Editing a nanobody against a Klebsiella plasmid transfer protein

How can one binder cover exposed aromatic rings while also accommodating the charged side chains scattered among them? This site on a plasmid transfer protein from Klebsiella poses that problem across helices, strands and loops. Each verdict on binding below comes from calculation rather than experiment, and the structures are computed too.

Target sequence: MNTIITAHQEIVIENSVRYIELLQTEAAKILDEYWDAWKTRNQMISKTTYANGGRFLPGRFAPVFKKVGSSQKLTIVWKDFSPRFKNKIEHHGVVVKPKLGGYSVSCFKNALDWELEMIQETENKIKPIRELLAECHQRKLADIKRLEKLKRLI

Starting nanobody: QVQLVESGGALVQPGGSLRLSCAASGRLEDFISVRWYRQAPGKEREWVAYIYIYVSLKLYEDSVKGRFTISRDDARNTVYLQMNSLKPEDTAVYYCAAYGPVGGPYKSYWGQGTQVTVSS

Folding the sequences together gives this model.
Amino acid sequence: MNTIITAHQEIVIENSVRYIELLQTEAAKILDEYWDAWKTRNQMISKTTYANGGRFLPGRFAPVFKKVGSSQKLTIVWKDFSPRFKNKIEHHGVVVKPKLGGYSVSCFKNALDWELEMIQETENKIKPIRELLAECHQRKLADIKRLEKLKRLI
Amino acid sequence: QVQLVESGGALVQPGGSLRLSCAASGRLEDFISVRWYRQAPGKEREWVAYIYIYVSLKLYEDSVKGRFTISRDDARNTVYLQMNSLKPEDTAVYYCAAYGPVGGPYKSYWGQGTQVTVSS
Repeated sequence: MNTIITAHQEIVIENSVRYIELLQTEAAKILDEYWDAWKTRNQMISKTTYANGGRFLPGRFAPVFKKVGSSQKLTIVWKDFSPRFKNKIEHHGVVVKPKLGGYSVSCFKNALDWELEMIQETENKIKPIRELLAECHQRKLADIKRLEKLKRLI
Repeated sequence: QVQLVESGGALVQPGGSLRLSCAASGRLEDFISVRWYRQAPGKEREWVAYIYIYVSLKLYEDSVKGRFTISRDDARNTVYLQMNSLKPEDTAVYYCAAYGPVGGPYKSYWGQGTQVTVSS
């Protein structure tokens, strides 16, 4: 009797794990596209700037995965890789804090115009994934807790 | 200057196994991510496996999931790709790539590649 109920609950949890992996894979593809374009754009600007005798200013913002607390839950944040942060966790940038309602243009102080365009395009794709990851993680934790409660009744 | 050197490519029979190595001249913990790509003759380069250094996230392309495992050894500054149950479709030049640390996180580094051939 209760074995059928616990088996169903285990299948629900397994499906949540699969969805989280799918969402993380889709996010990784979006992040890869940003990082590749960001690298290419910096290289193009660097070449043009030096040819004109100017000072090269690289783009500074890029998205990364980040752990939430001590859990295995991952989210996606933007980091500022400006050189002025190099003596903090300097190789990994400083997390850009979202404002109420999430990331907007105002979160990216001193971003270059081309970079702001890329940030907006990428955040539009990432934001629904970030929200789904958080939601799926909460559902998975609730289902695990429910399974533990059911097992104690058996 | 950061350098990546792949090794371990070989000729193997279908069903065989290989372990590829990607040795870095710098510390792994200075990278954002390390990735394996492959390119078969006449095809575009495709993503194989991804390891994000500072979170426990390992991701695999669907065709290799369950057969390939990405891992790291910080003491040797090396990332590995364990390839099991190899198929002729896995024949390709395998490249590792990493982002950072020299010149900022937007810099990417690529190895020269290592040939994997799966045939009878």

Every edit is made in the binder, and each trial is compared with the parent, the best design up to that point.

Trial 1. What does Tyr54→Glu + Tyr99→Trp do to the starting design?

Result: The variant scores far above it and becomes the parent. In CDR2, Tyr54 packs against and hydrogen-bonds to target His92, whereas Glu54 forms a salt bridge with target Lys79. In CDR3, Trp99 gives up tyrosine's hydrogen bond to target Asp36 but keeps target Trp35 and reaches target Lys39. The charge pair, the broader ring or both could explain the gain.

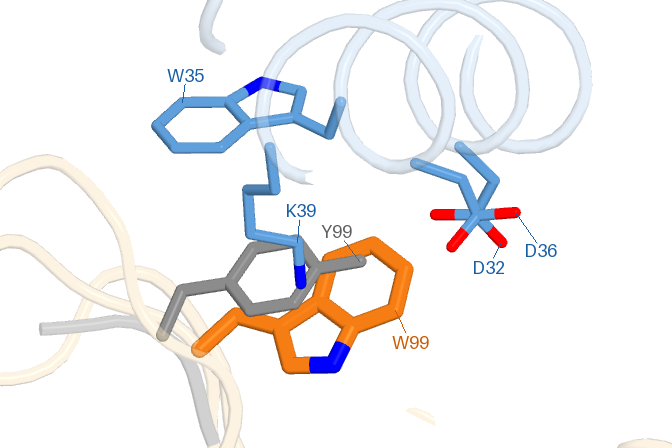
Tyr99→Trp, with the old side chain gray, the new one orange, and target Asp32, Trp35, Asp36 and Lys39 blue. In every panel, a dashed line is a polar contact in that particular model; a bond that most other predictions lack is treated as absent in the text.

Trial 2. How does Tyr50→Ala + Tyr52→Leu fare in CDR2?

Result: It is predicted to be deleterious. Alanine cannot reproduce Tyr50's packing and hydrogen bond with target Asp32, and Leu52 keeps target Phe65 but loses target Ala28. Binder Arg35 and Tyr37 gain contacts with that aspartate, apparently too little to replace the tyrosines.

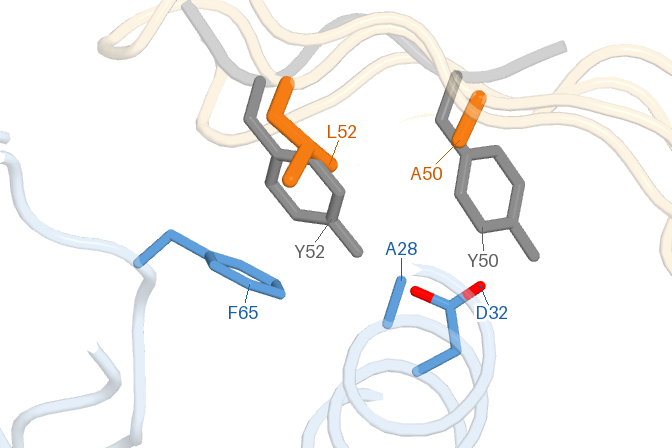
Tyr50→Ala + Tyr52→Leu beside target Ala28, Asp32 and Phe65.

Trial 3. What follows from Glu29→Asn + Tyr52→Val?

Result: The design scores below the parent. In CDR1, residue 29 loses its backbone hydrogen bond to target His92. Val52, like leucine, retains target Phe65 without target Ala28, suggesting that a smaller aliphatic group cannot span the two. Either edit may carry the cost.

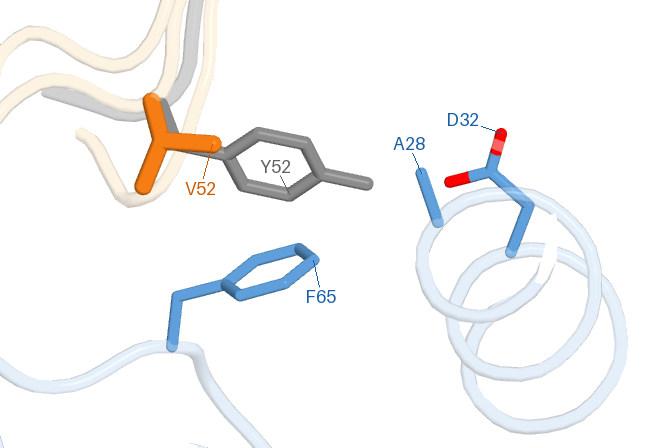
Tyr52→Val near target Ala28, Asp32 and Phe65.

Trial 4. What is the effect of Arg27→His + Ser108→Asp?

Result: The pair is predicted to be neutral and is not kept. Binder position 27 has no lasting target contact with either side chain. Ser108 only grazes target Lys39, while Asp108 forms a salt bridge with it; the cost of stripping water from the charges may cancel their attraction.

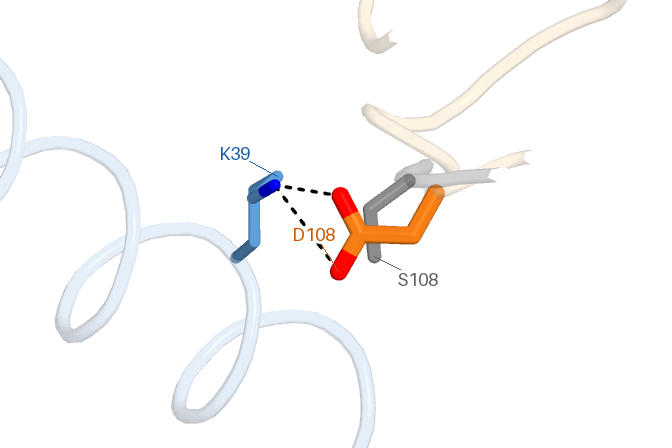
Ser108→Asp next to target Lys39.

Trial 5. How does CDR2 respond to Glu54→Thr + Leu57→Ile?

Result: The edits are computed to be strongly unfavorable. Thr54 loses the salt bridge to target Lys79. Ile57, branching nearer the backbone than leucine, keeps target Gln24 and Phe65 but loses target Leu74. The backbone hydrogen bond between binder Glu29 and target His92 also goes, so the cause may be shared.

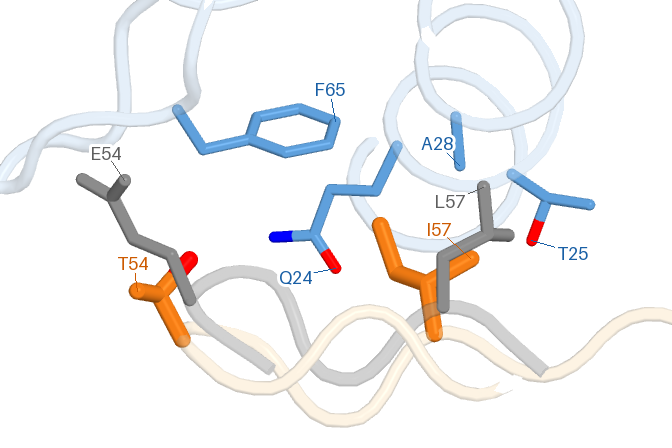
Glu54→Thr + Leu57→Ile, with the old binder laid onto the new pose, near target Gln24, Thr25, Ala28 and Phe65.

Trial 6. Where does Arg27→Lys + Tyr52→Arg leave the design?

Result: It scores far below the parent. Binder position 27 still makes no steady contact, which points toward Arg52. The arginine gains a salt bridge with target Asp32 and keeps target Phe65, but leaves target Ala28. A flexible, charged chain is probably a poor substitute for a ring against this nonpolar surface.

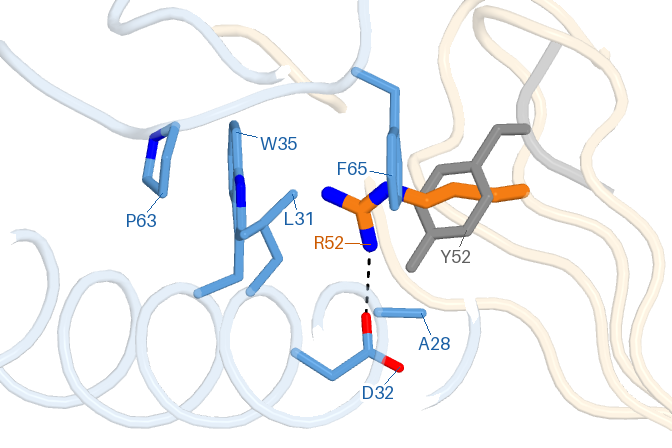
Tyr52→Arg among target Ala28, Asp32, Trp35 and Phe65.

Trial 7. What happens with Asp30→Tyr + Ile32→Leu in CDR1?

Result: The variant scores about level with the parent, which stays. Asp30 merely brushes target His92, whereas Tyr30 rests against target Glu90. Leu32 holds target Trp35 but loses target Phe81. The gain and loss may offset each other, or both may be small.

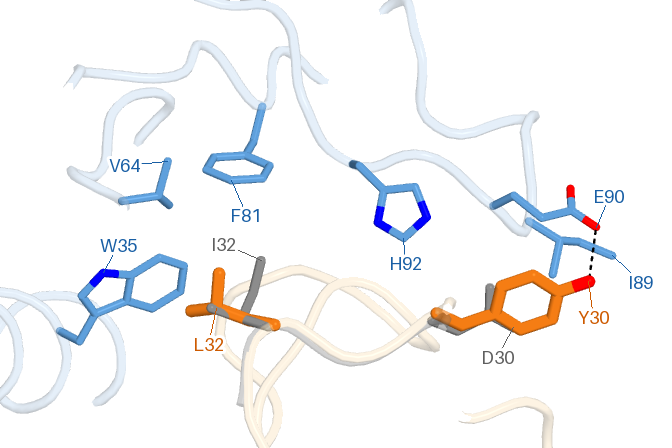
Asp30→Tyr + Ile32→Leu with target Trp35, Phe81, Glu90 and His92.

Trial 8. What does Tyr52→Lys + Val55→Leu do?

Result: It is predicted to destabilize the complex greatly. In the parent, Tyr52 spans target Ala28 and Phe65, and Val55 nestles against target Phe65, Lys66, Lys67 and Leu74. The variant cannot be placed reliably, so losing the ring and crowding the valine's site are only possible explanations.

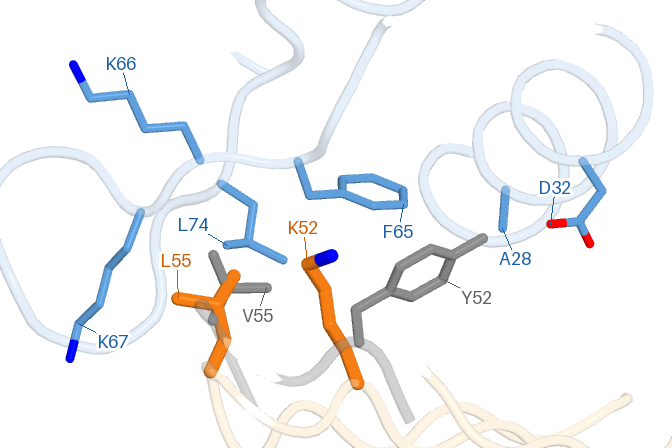
Tyr52→Lys + Val55→Leu with target Ala28, Phe65, Lys66, Lys67 and Leu74.

Trial 9. How does Tyr52→Leu + Leu59→Ser compare with the parent?

Result: It scores far below, and its pose is too uncertain to assign contacts. The parent's Leu59 lies against target Gln24 and Thr25. Since Leu52 comes with a smaller penalty in trial 2, shrinking residue 59 to a polar serine plausibly adds harm, though neither trial isolates an edit.

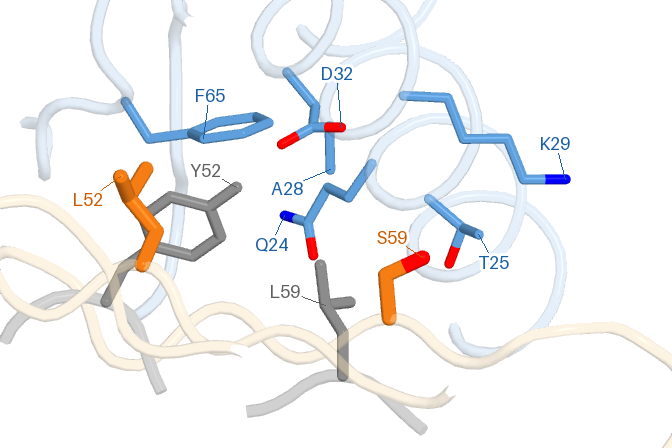
Tyr52→Leu + Leu59→Ser with target Gln24, Thr25, Ala28 and Phe65.

Trial 10. What comes of Ile32→Leu + Tyr106→Leu?

Result: The combination is computed to be unfavorable. Leu32 again loses target Phe81. In CDR3, Leu106 preserves tyrosine's contacts with target Trp38 and Lys39 and adds a backbone hydrogen bond to target Gln43. The contacts do not clearly explain why this fares worse than trial 7.

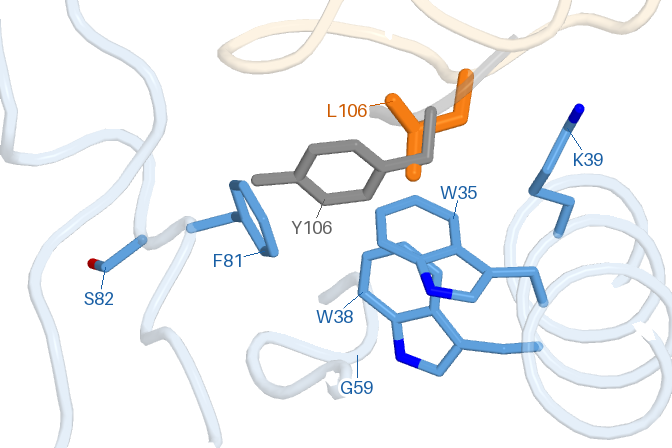
Tyr106→Leu near target Trp35, Trp38, Lys39 and Phe81.

Trial 11. What about Glu29→Gln + Tyr106→His?

Result: The predicted effect is neutral, and the parent stands. His106 moves from target Trp38 and Lys39 to target Asn42 and Phe56, with a backbone hydrogen bond to target Gln43. Gln29 loses the backbone bond to target His92, hinting that this bond is dispensable and that Val52 is the larger problem in trial 3.

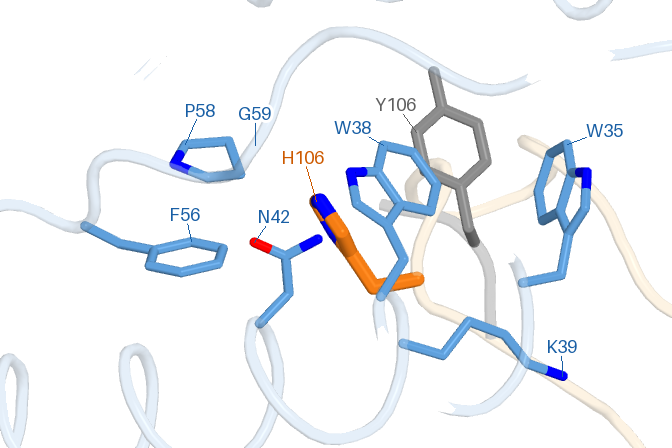
Tyr106→His among target Trp38, Lys39, Asn42 and Phe56.

Trial 12. How does CDR1 take Arg27→Ser + Asp30→Lys?

Result: The design scores about the same as the parent and is set aside. Binder residue 27 remains without a steady partner, and residue 30 skims target His92 with either charge. Both probably lie too near the rim to matter much.

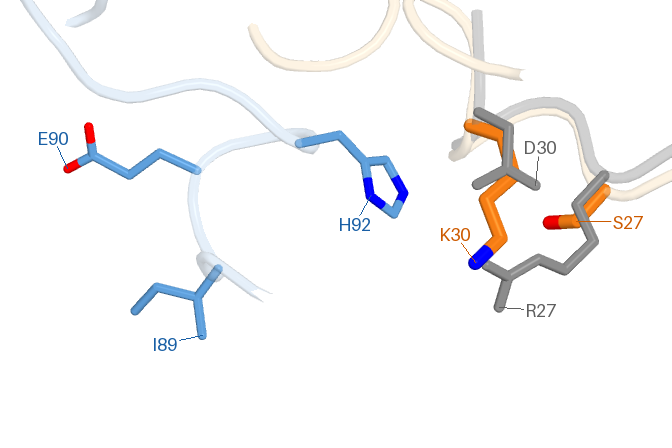
Arg27→Ser + Asp30→Lys with target Ile89, Glu90 and His92.

Trial 13. What does Tyr106→Lys + Ser108→Asp do in CDR3?

Result: It is predicted to be neutral, leaving the parent in place. Lys106 makes only glancing contacts where tyrosine leans on target Trp38 and Lys39. Asp108 again pairs with target Lys39 but also sits near target Asp36, whose repulsion may offset the benefit.

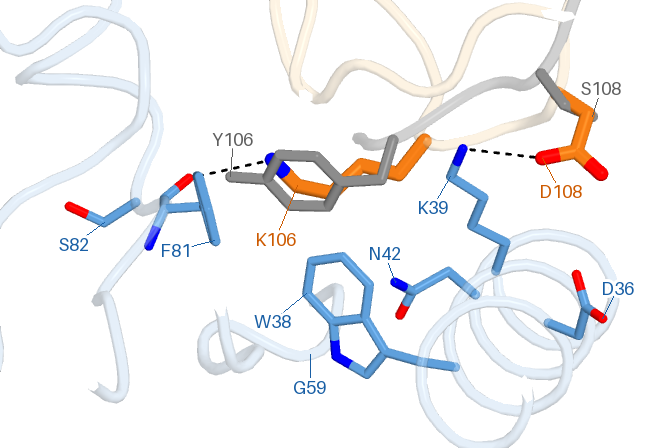
Tyr106→Lys + Ser108→Asp near target Asp36, Trp38, Lys39 and Asn42.

Trial 14. How does Trp99→Asp + Pro101→Val fare in the same loop?

Result: The pair is predicted to stabilize the complex and gives the new parent. Pro101 hardly reaches target His91, whereas Val101 settles against target Trp35, Trp38 and Phe81. Backbone hydrogen bonds appear from binder Gly100 to target Lys39 and from binder Pro105 to target Asn42. Asp99 keeps target Trp35, loses target Lys39 and approaches the like charge of target Asp32. Replacing proline may let the loop cover the aromatic patch well enough to outweigh that repulsion, but neither edit is tested alone.

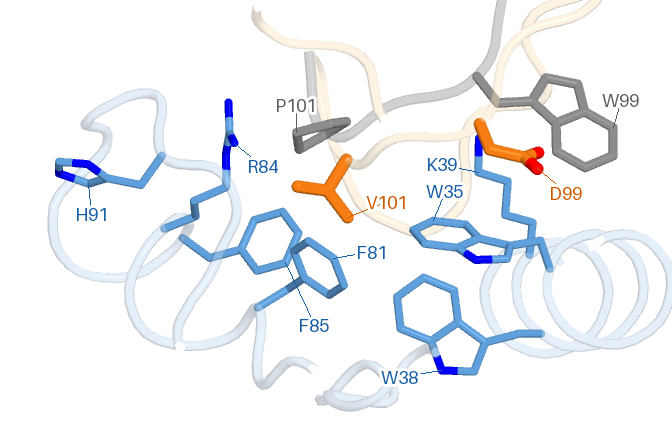
Trp99→Asp + Pro101→Val beside target Trp35, Trp38, Lys39, Phe81 and His91.

Trial 15. What does Val55→Thr + Pro105→Leu do to this parent?

Result: The change is predicted to be deleterious. Thr55 keeps valine's neighbors but brings a hydroxyl among them and loses a backbone hydrogen bond to target Lys67. Leu105 trades target Trp38 and Pro58 for target Asn42 and Phe56, losing the backbone bond to that asparagine. The whole pose shifts, making the cause hard to localize.

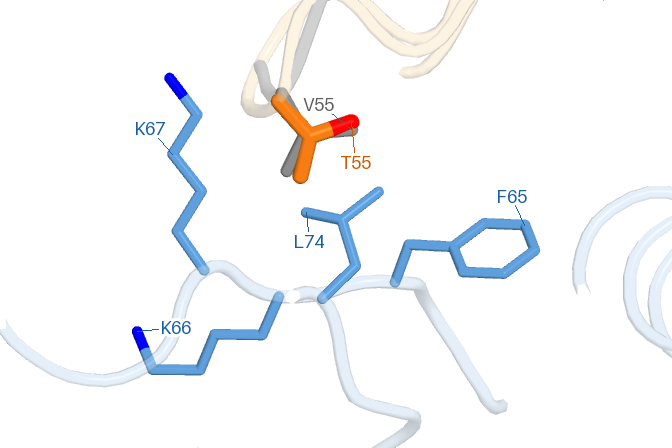
Val55→Thr against target Phe65, Lys66, Lys67 and Leu74.

Trial 16. What is the outcome of Arg35→Asp + Leu57→Gly?

Result: The variant scores far below the parent, with no dependable pose. In the parent, Arg35 forms a salt bridge with target Asp32, and Leu57 touches target Gln24, Phe65 and Leu74. Reversing the charge would likely bring repulsion, while glycine removes the packing side chain altogether.

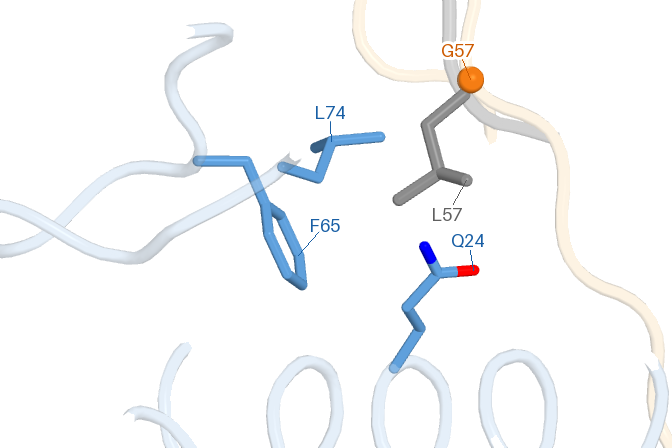
Leu57→Gly, with the variant laid onto the parent's pose, near target Gln24, Phe65 and Leu74.

The best design overall is that of trial 14, which carries Tyr54→Glu + Tyr99→Asp + Pro101→Val relative to the start. It scores far above the starting nanobody, with a confidently predicted interface.

Its sequence: QVQLVESGGALVQPGGSLRLSCAASGRLEDFISVRWYRQAPGKEREWVAYIYIEVSLKLYEDSVKGRFTISRDDARNTVYLQMNSLKPEDTAVYYCAADGVVGGPYKSYWGQGTQVTVSS

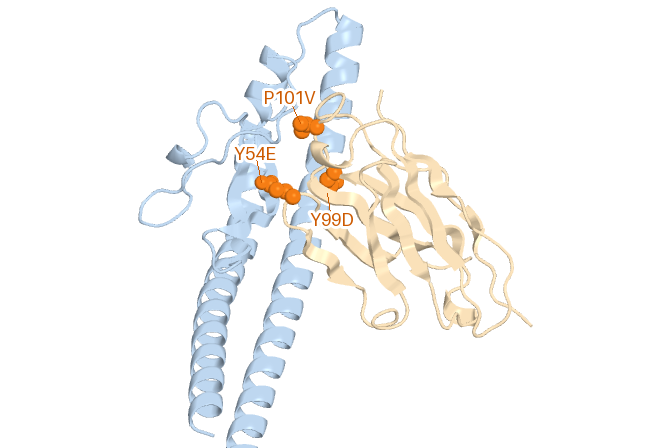
The whole final complex, with the target pale blue, the binder pale orange and side chains that differ from the start as orange spheres.

The predictions favor a binder that covers two nonpolar patches, although paired edits make each position's role an inference. Around target Phe65 and Leu74 and the neighboring helix, they favor the binder's aromatic Tyr52 and aliphatic Val55, Leu57 and Leu59. Over target Trp35, Trp38 and Phe81, they favor compact nonpolar side chains: binder Ile32, Val101 and Pro105. Polar partners complete the fit, with binder Arg35, Tyr37 and Tyr50 meeting target Asp32, and acidic Glu54 meeting target Lys79.

Binder positions 27, 30 and 108 appear tolerant, and 106 partly so. The predictions argue against aliphatic or positively charged replacements for binder Tyr52, against trimming the CDR2 leucines or reversing the charge of binder Arg35, and against trading away packing for an extra salt bridge.